How can a nanobody grip a surface where greasy side chains lie among charged ones? This site on a Bacteroidota metallophosphoesterase mixes aromatic and aliphatic groups with acids and lysines, across helices, strands and loops. A binder has to cover the nonpolar parts while leaving polar groups with partners or access to water. All structures and binding effects here are inferred by computation, not observed.

The target sequence: MIEKFLATEYKKRTYEFILTPGGFLTFDFPNNLQYDLDIAKAEKQSVSSLQKEANSGIASFFNNLNPTTFKRLKETADYFTIGIDGFNPTNYQLIELVAVYDLKKGKVISWTGKFYPTEGQKKDLIKINDLDTHFIELNNQRIVILGCHDLNVFSPRGQATANPHGWKKQLADRFKTQCKKFKPEIILQHPHTTDTPNIWNLAWRTVEKEMPNVKHFASGIKYYNRNGVRGDIDKVLEKTKRET

The starting nanobody: QVQLVESGGGSVQAGGSLRLSCAASGYTPSILEMGWFRQAPGKEREGVAALYVLSGRAYYADSVKGRFTVSLDNAKNTVYLQMNSLKPEDTALYYCAASRSSSLPLFDADNYDYWGQGTQVTVSA

Computed backbone of the complex, before any changes:
């Protein structure tokens, strides 16, 4: 998986990033957090503790990586964006993190994660409430990091659009406002899968209209249809590769 | 490229107030977090207060919550730390810091790309 993404992303113009899908790595919640995470109000300390566990998982991944492959990664890109999921083994709680790993420094330099839950995750997702963490400047380029479902904040047919007074609409509006202030040039998405390329295309058309500085989009997805057959990811992302 | 210059340090008696300023030059729209750290002699550097530039949300260490206020003047590219009800344990070298990202966790010094030289704050009993 990693080497396939390297070849694909490396052949694109000047992008110095390698992306994984969401959930590329996983970890279990540490014991001391398995029973104390039902209160969303303590989110910053809980997120920090889960992030420490996730960071240990990333370190283990690189320690076990073939040294030749790791050297090739460092020669190919400056940054590796990693989807990593934490699961509470005692209930349905989860966190979906994205780490920005600096390949030259050999460490994670930024963390964010999914803030826009699916309907089934409304109660169980530990959301990244600090939306600011999605924004970073690397190599003088303004970058937005998206988790799995986060692109749908831009979809005109999403649940936020159908419920104009709900909390999802308020959340989407806040994120869009911060995007407009930031004026991003690159969007990096970390989906687990998609079986609905039309919804993504609608979201991308909104991005093109509302954020004219976005010139590049990359996604770490392997697209599969509902029969488990690998879809054409280039067709899904075709409009988002407007590199003119 | 970004340079941070602190000012406003000095000596005060316990219960007094000081206002620190940090002027950023070479500012670009890429600064996404600004904050204040401090280091007392023989202690590790610790986070004091920070804010996210895009949202304006401010965060404070528990030891200063309710007494210190961080704010940003975008027009002057200047972040302020208003320090009230000062205590002798607030005595430290105070550093301004800035980042090209908005961090998790907060107050991780490794997430800050730019640092000022520090300004001394001394609080006498």
């Amino acid at each position: 998986m990693i080497e396939k993404f390297l070849a694909t992303e490396y052949k694109k113009r000047t992008y110095e990033f390698i992306l994984t899908p969401g959930g590329f790595l996983t970890f279990d919640f540490p014991n001391n957090l398995q029973y104390d995470l039902d209160i969303a109000k303590a989110e910053k300390q809980s997120v920090s503790s889960l992030q420490k566990e996730a960071n240990s998982g990333i370190a283990s991944f690189f320690n076990n990586l073939n040294p030749t492959t790791f050297k090739r990664l460092k020669e190919t890109a400056d940054y590796f964006t990693i989807g990593i999921d934490g699961f509470n083994p005692t209930n349905y709680q989860l966190i979906e993190l994205v780490a920005v790993y600096d390949l030259k420094k050999g460490k994670v330099i930024s963390w964010t994660g999914k803030f826009y839950p699916t309907e089934g995750q409304k109660k169980d997702l530990i959301k990244i409430n600090d939306l600011d963490t999605h924004f970073i400047e690397l190599n003088n380029q303004r970058i937005v990091i998206l988790g799995c479902h986060d692109l749908n904040v831009f979809s005109p047919r999403g649940q936020a659009t159908a419920n104009p007074h709900g909390w999802k609409k308020q959340l989407a509006d806040r994120f869009k406002t911060q995007c407009k202030k930031f004026k991003p040039e690159i969007i990096l998405q970390h989906p687990h899968t998609t079986d609905t390329p039309n919804i993504w295309n609608l979201a991308w058309r909104t991005v093109e209209k509302e954020m004219p500085n976005v010139k590049h989009f990359a996604s770490g997805i392997k697209y599969y249809n509902r029969n488990g057959v690998r879809g054409d990811i280039d067709k899904v992302l075709e409009k988002t590769k407007r590199e003119t | 490229q970004v340079q941070l210059v602190e000012s406003g340090g000095g000596s005060v008696q316990a219960g007094g107030s000081l206002r620190l300023s940090c002027a950023a030059s070479g500012y670009t729209p890429s600064i996404l977090e600004m904050g204040w750290f401090r280091q007392a002699p023989g202690k590790e550097r610790e986070g004091v207060a920070a804010l996210y530039v895009l949202s304006g949300r401010a965060y404070y260490a528990d030891s200063v919550k309710g007494r210190f206020t961080v704010s940003l003047d975008n027009a002057k590219n200047t972040v302020y730390l208003q320090m009230n009800s000062l205590k002798p344990e607030d005595t430290a070298l105070y550093y301004c810091a800035a980042s090209r990202s908005s961090s998790l966790p907060l107050f991780d010094a490794d997430n800050y790309d730019y640092w000022g030289q520090g300004t001394q704050v001394t609080v006498s009993a």

Residues are numbered sequentially along each chain, without an antibody numbering scheme. Each candidate makes one or two swaps in the parent sequence, the best design up to that point.

## Positions 59 and 105

If we swap in Y59H and P105N, does the binder hold the target any differently? Yes, it is predicted to hold less well. In CDR2, Tyr59 rests against the target's Lys44 and hydrogen-bonds to Asp130. The shorter histidine keeps only the packing, although the binder's Tyr52 picks up a bond to Asp130. In CDR3, Asn105 makes as little contact as the proline it replaces. Either swap could be responsible, and neither is kept.

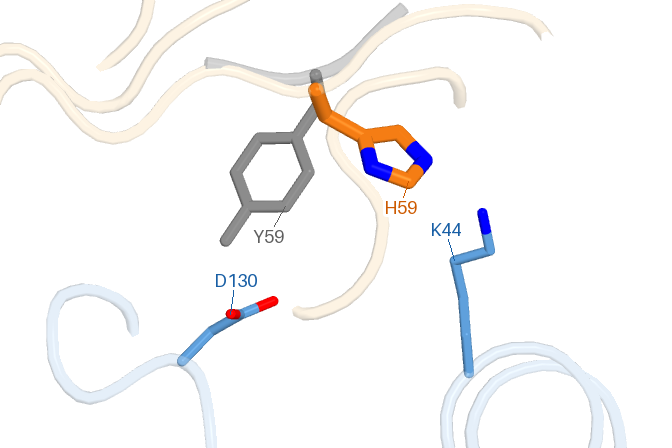
Y59H beside the target's Lys44 and Asp130, with the old side chain gray, the new one orange and target residues blue. The close-ups each come from a single predicted structure, whose polar contacts are dashed; only those that persist from model to model count as bonds in the text.

## Positions 100 and 102

Does the candidate with R100G and S102A lose or gain affinity? It is predicted to lose some. Gly100 preserves the backbone hydrogen bond to the target's Glu137 but gives up arginine's packing there. Ala102 still touches the target's Asp132, without serine's bond to its backbone. Both CDR3 swaps remove an interaction, so the cost cannot be assigned to one.

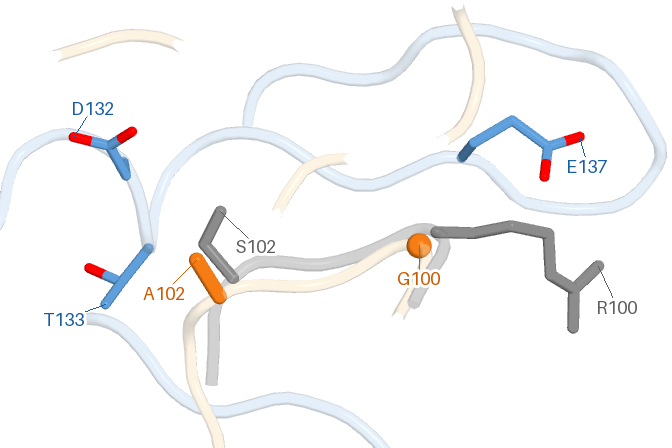
S102A and R100G with the target's Asp132, Thr133 and Glu137.

## Positions 54 and 101

Are L54I and S101A likely to make the binder stickier? No, the prediction is less sticky. Ile54 retains leucine's packing on the target's Phe135, Lys181 and Phe182 and adds Gln178, but loses a backbone hydrogen bond to Lys181. Branching nearer the main chain may shift CDR2. Ala101 meets the target's Ile136 as serine does, yet cannot be cleared of blame. The parent sequence stays.

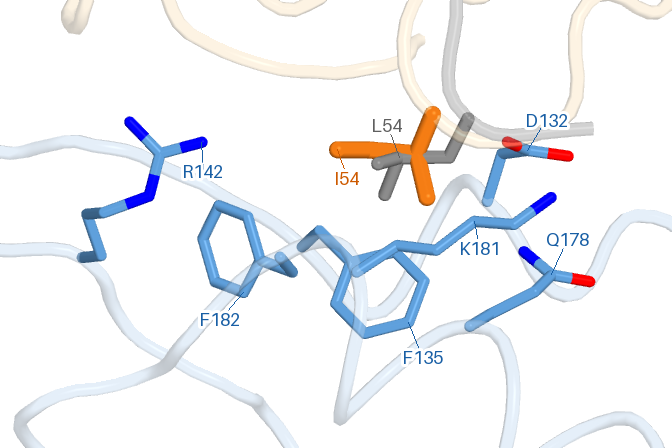
L54I near the target's Phe135, Gln178, Lys181 and Phe182.

## Positions 105 and 111

On a budget that covers only improvements, does P105M with N111Y qualify? It qualifies, as predicted binding goes up. Pro105 and Asn111 only graze the target. Met105 now lies against the target's Lys44 and Ser48, while the binder's Tyr111 packs on the target's Ile109 and Trp111 and hydrogen-bonds to that tryptophan. Tyrosine plausibly suits this strand because it offers both a broad ring and a polar group. The swaps share the credit and enter the parent sequence together.

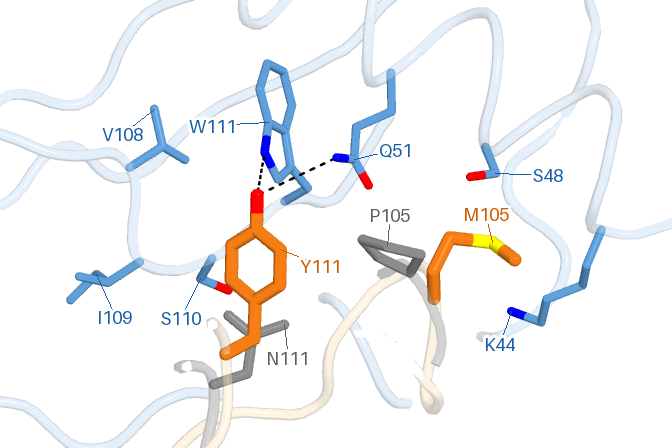
N111Y and P105M with the target's Lys44, Ser48, Ile109 and Trp111.

## Position 32

Suppose L32F is introduced: what happens to binding? It is expected to weaken sharply. Leu32, in CDR1, sits against the target's Phe135, Ile136 and Phe182. Phenylalanine trades the Phe135 contact for Glu137, and the binder's Arg100 loses its backbone bond to Glu137. New CDR3 hydrogen bonds elsewhere do not compensate. This lone swap suggests that the patch selects for shape as well as greasiness, and leucine remains.

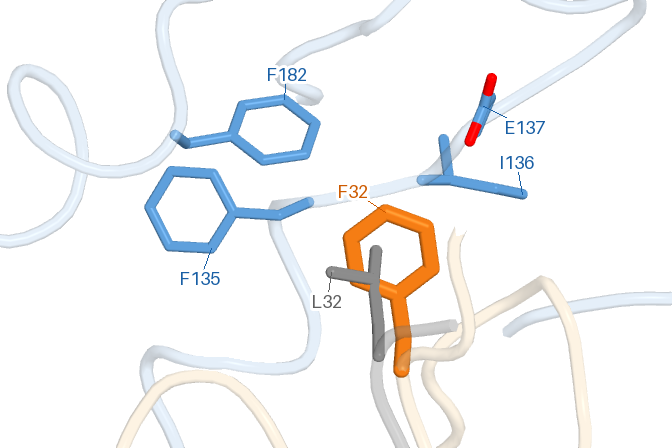
L32F among the target's Phe135, Ile136, Glu137 and Phe182.

## Positions 100 and 103

How does R100Y with S103H stack up against the parent sequence? Behind it, in predicted binding. Tyr100 lacks arginine's backbone bond to the target's Glu137 and only skims that residue and Ile136. Ser103 lightly touches the target's Thr133, and histidine brushes more neighbors without settling on any. The rings apparently bring no useful packing, and both are dropped.

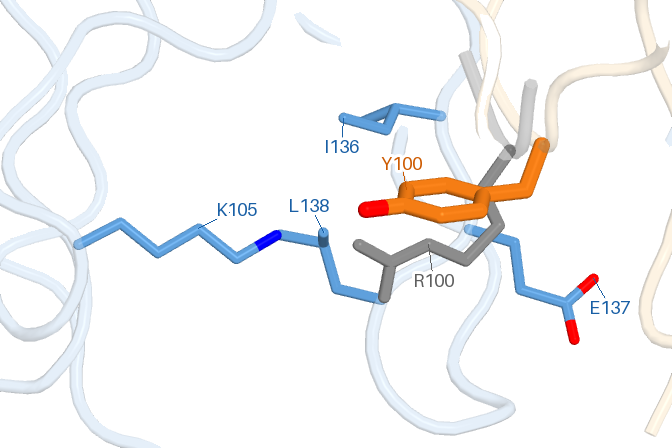
R100Y near the target's Ile136 and Glu137.

## Positions 53 and 102

With V53D and S102R swapped in, does the binder's hold change? Yes, the predicted hold is far weaker, and no reliable binding arrangement emerges. In the parent sequence, Val53 just reaches the target's Lys181, and Ser102 sits against Asp132. Opposite charges might seem to suit both neighbors, but a long arginine may not fit so close to the target's backbone. Without a dependable structure, that remains a guess.

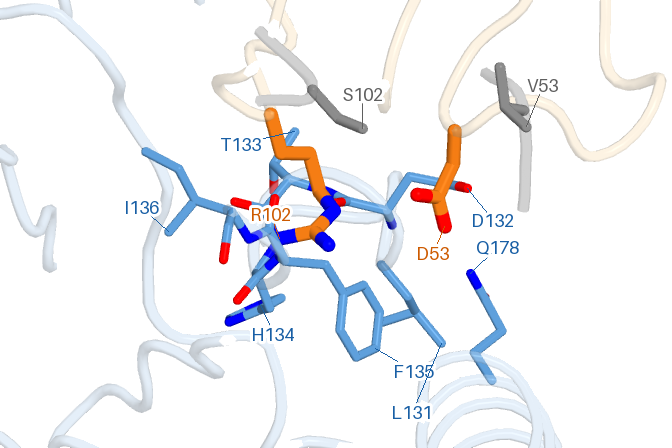
S102R and V53D laid onto the parent sequence's pose, near the target's Asp132, Thr133 and Phe135.

## Positions 32 and 111

Is affinity lost or gained with L32Q and Y111R? The prediction is a large loss, with the binder's placement left uncertain. Glutamine puts a polar amide where Leu32 meets the target's Phe135, Ile136 and Phe182. Arginine replaces the ring lying on the target's Ile109 and Trp111 with a flexible, charged chain. Each plausibly spoils a nonpolar contact, though their separate costs are unknown.

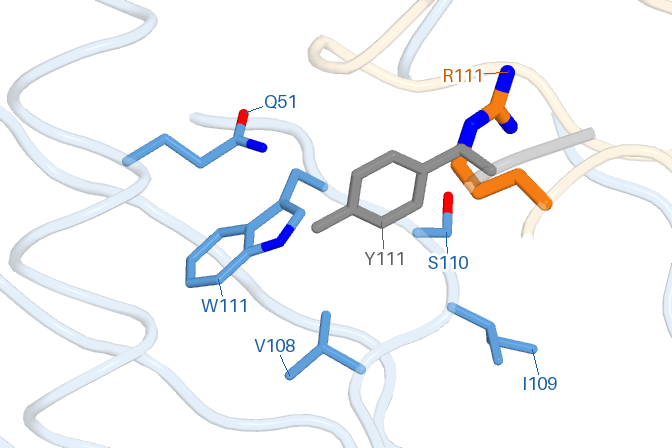
Y111R beside the target's Ile109 and Trp111.

## Positions 57 and 104

Should R57L and L104K make the binder stickier? No, it is expected to be much less sticky. Leu57 gives up arginine's salt bridge to the target's Asp130. Lys104 forms its own bridge to Asp130 and still touches Val47, but abandons leucine's packing on the target's Gln51, Trp111 and Ile128. A relocated salt bridge seems poor payment for vacating a largely hydrophobic pocket, although the CDR2 swap may also contribute.

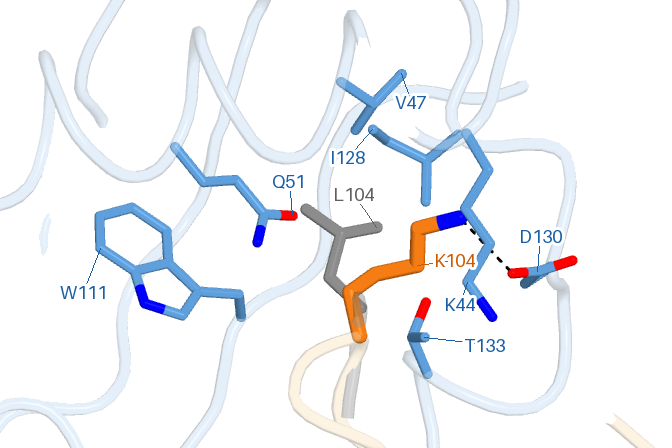
L104K with the target's Val47, Trp111, Ile128 and Asp130.

## Position 101

Would S101D earn a place on a budget reserved for better binders? It would not: predicted binding falls steeply, and the complex cannot be modelled with confidence. Ser101 lies against the target's Ile136. A carboxylate there would probably have to shed water beside a greasy side chain, a costly exchange. Serine stays in the parent sequence.

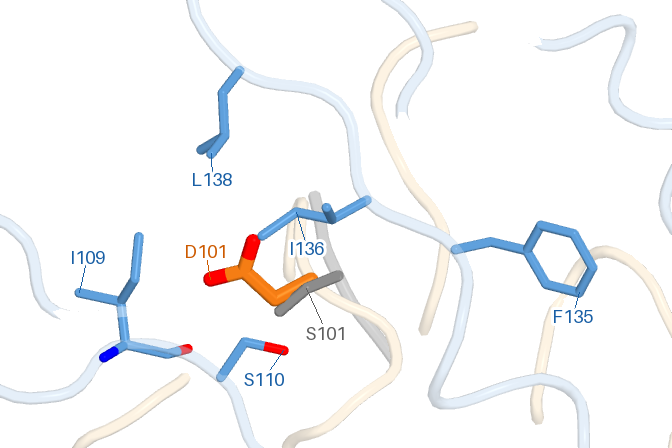
S101D laid onto the parent sequence's pose, near the target's Ile109, Ser110 and Ile136.

## Position 102

Suppose the binder carries S102G: how does binding respond? It is predicted to improve. Glycine gives up serine's packing and hydrogen bond at the target's Asp132 and makes only light contacts. Meanwhile, the binder's Ser101 gains a hydrogen bond to the target's Ser110, Tyr52 bonds to Asp130, and Leu54 reaches Gln178. Glycine's small size and backbone freedom may let the loops settle better, which the earlier alanine and arginine need not allow. Gly102 joins the parent sequence.

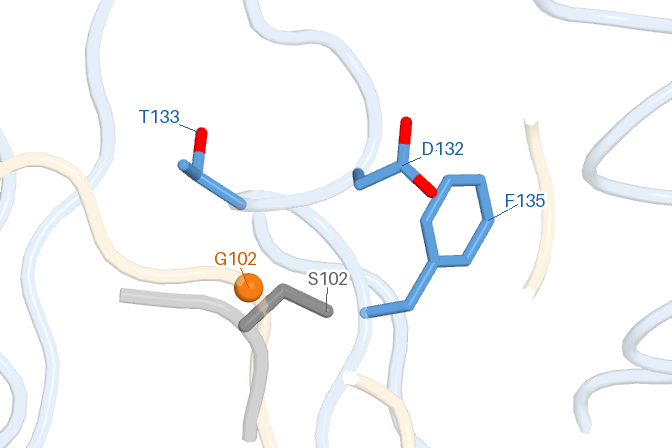
S102G beside the target's Asp132, Thr133 and Phe135.

## Positions 33 and 105

Where does E33L with M105G stand against the parent sequence? Ahead of it, by prediction. Neither glutamate nor leucine at CDR1 position 33 touches the target steadily. Gly105 surrenders methionine's packing, by now on the target's Gln51 and Trp111. Elsewhere, the binder's Gly102 gains a backbone bond to Phe135, while Tyr52 and Ser101 lose hydrogen bonds. These contacts do not explain the gain well. Both swaps are carried forward.

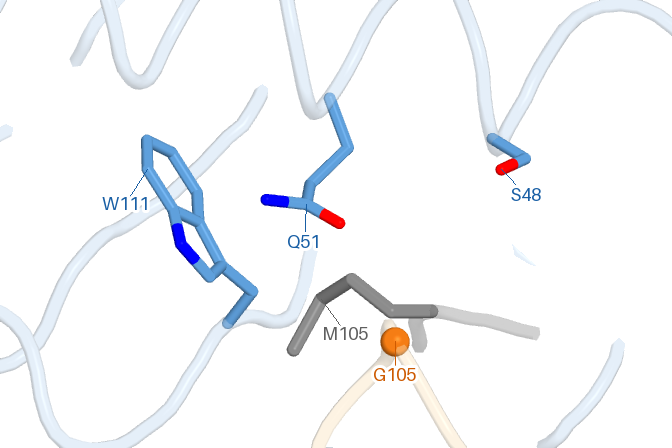
M105G near the target's Ser48, Gln51 and Trp111.

## Positions 54 and 104

Does the binder hold on any differently with L54P and L104S? Yes, its predicted hold is far poorer, and no trustworthy pose is found. Leu54 covers the target's Phe135 and Phe182 and makes backbone bonds to Asp132 and Lys181, whereas proline restricts the loop and has no amide hydrogen to donate. Serine is probably too small and polar to replace Leu104 among the target's Val47, Trp111 and Ile128. Either could undo the interface, and both leucines stay.

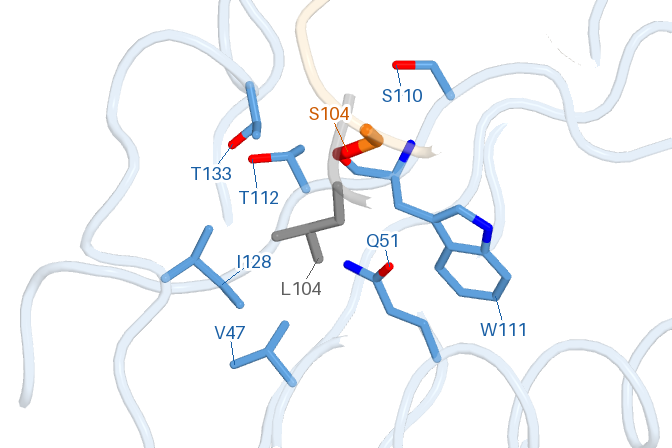
L104S among the target's Val47, Gln51, Trp111 and Ile128.

## Positions 102 and 111

Do G102S and Y111N cost affinity or add it? They are predicted to cost a great deal. Both restore starting residues. Ser102 keeps the backbone bond to the target's Phe135 and even adds contacts with Asp132 and Thr133. Asn111 only brushes the target's Ile109, losing tyrosine's packing along that strand and its hydrogen bonds to the target's Gln51 and Trp111. This points toward the tyrosine, but serine has already trailed glycine on its own, so both may matter.

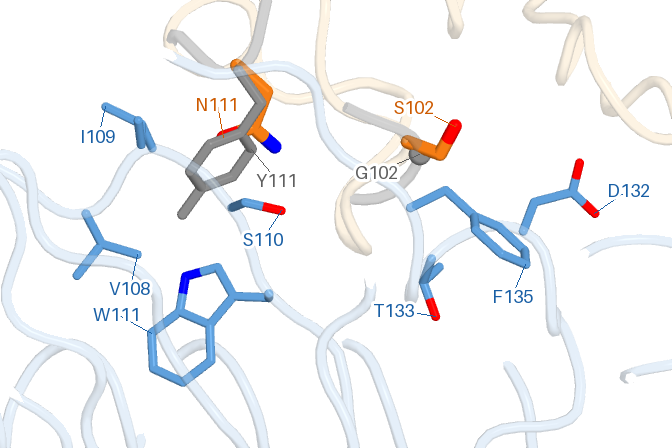
Y111N and G102S with the target's Ile109, Trp111, Asp132 and Phe135.

## What the target wants

The best design overall carries E33L, S102G, P105G and N111Y. It is predicted to bind far better than the start, with a confidently modelled interface.

Its sequence: QVQLVESGGGSVQAGGSLRLSCAASGYTPSILLMGWFRQAPGKEREGVAALYVLSGRAYYADSVKGRFTVSLDNAKNTVYLQMNSLKPEDTALYYCAASRSGSLGLFDADYYDYWGQGTQVTVSA

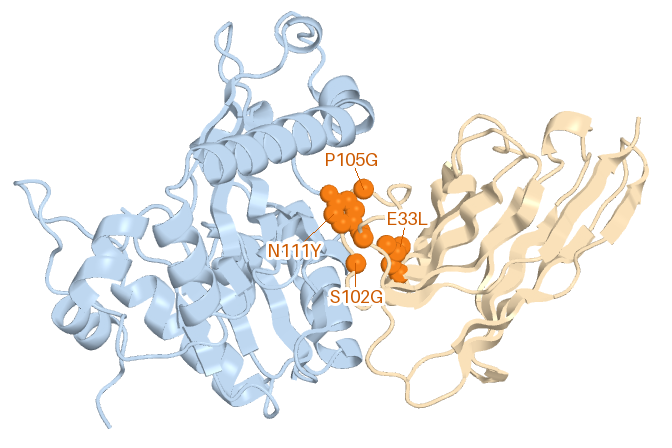
The final complex, with the target pale blue, the binder pale orange and side chains that differ from the start shown as orange spheres.

The predictions favor leucines at binder positions 32 and 54 over the target's Phe135 and Phe182, and Leu104 among its Val47, Trp111 and Ile128. They favor tyrosine at binder position 111, packing and hydrogen-bonding along the target strand from Val108 to Trp111. Position 102 does best as glycine, its backbone paired with the target's Phe135, and position 101 as a small, neutral serine. Leu33 and Gly105 are supported only as a pair.

Around these, the best model keeps hydrogen bonds from the binder's Ser30 and the Arg100 backbone to the target's Glu137, from Ser55 to Asp132, and from Tyr59 to Asp130. The clearest things to avoid are phenylalanine at binder position 32 and aspartate at 101. Paired swaps also argue, less directly, against bulk at 102 and against replacing the leucines or Tyr111 with small polar or charged side chains.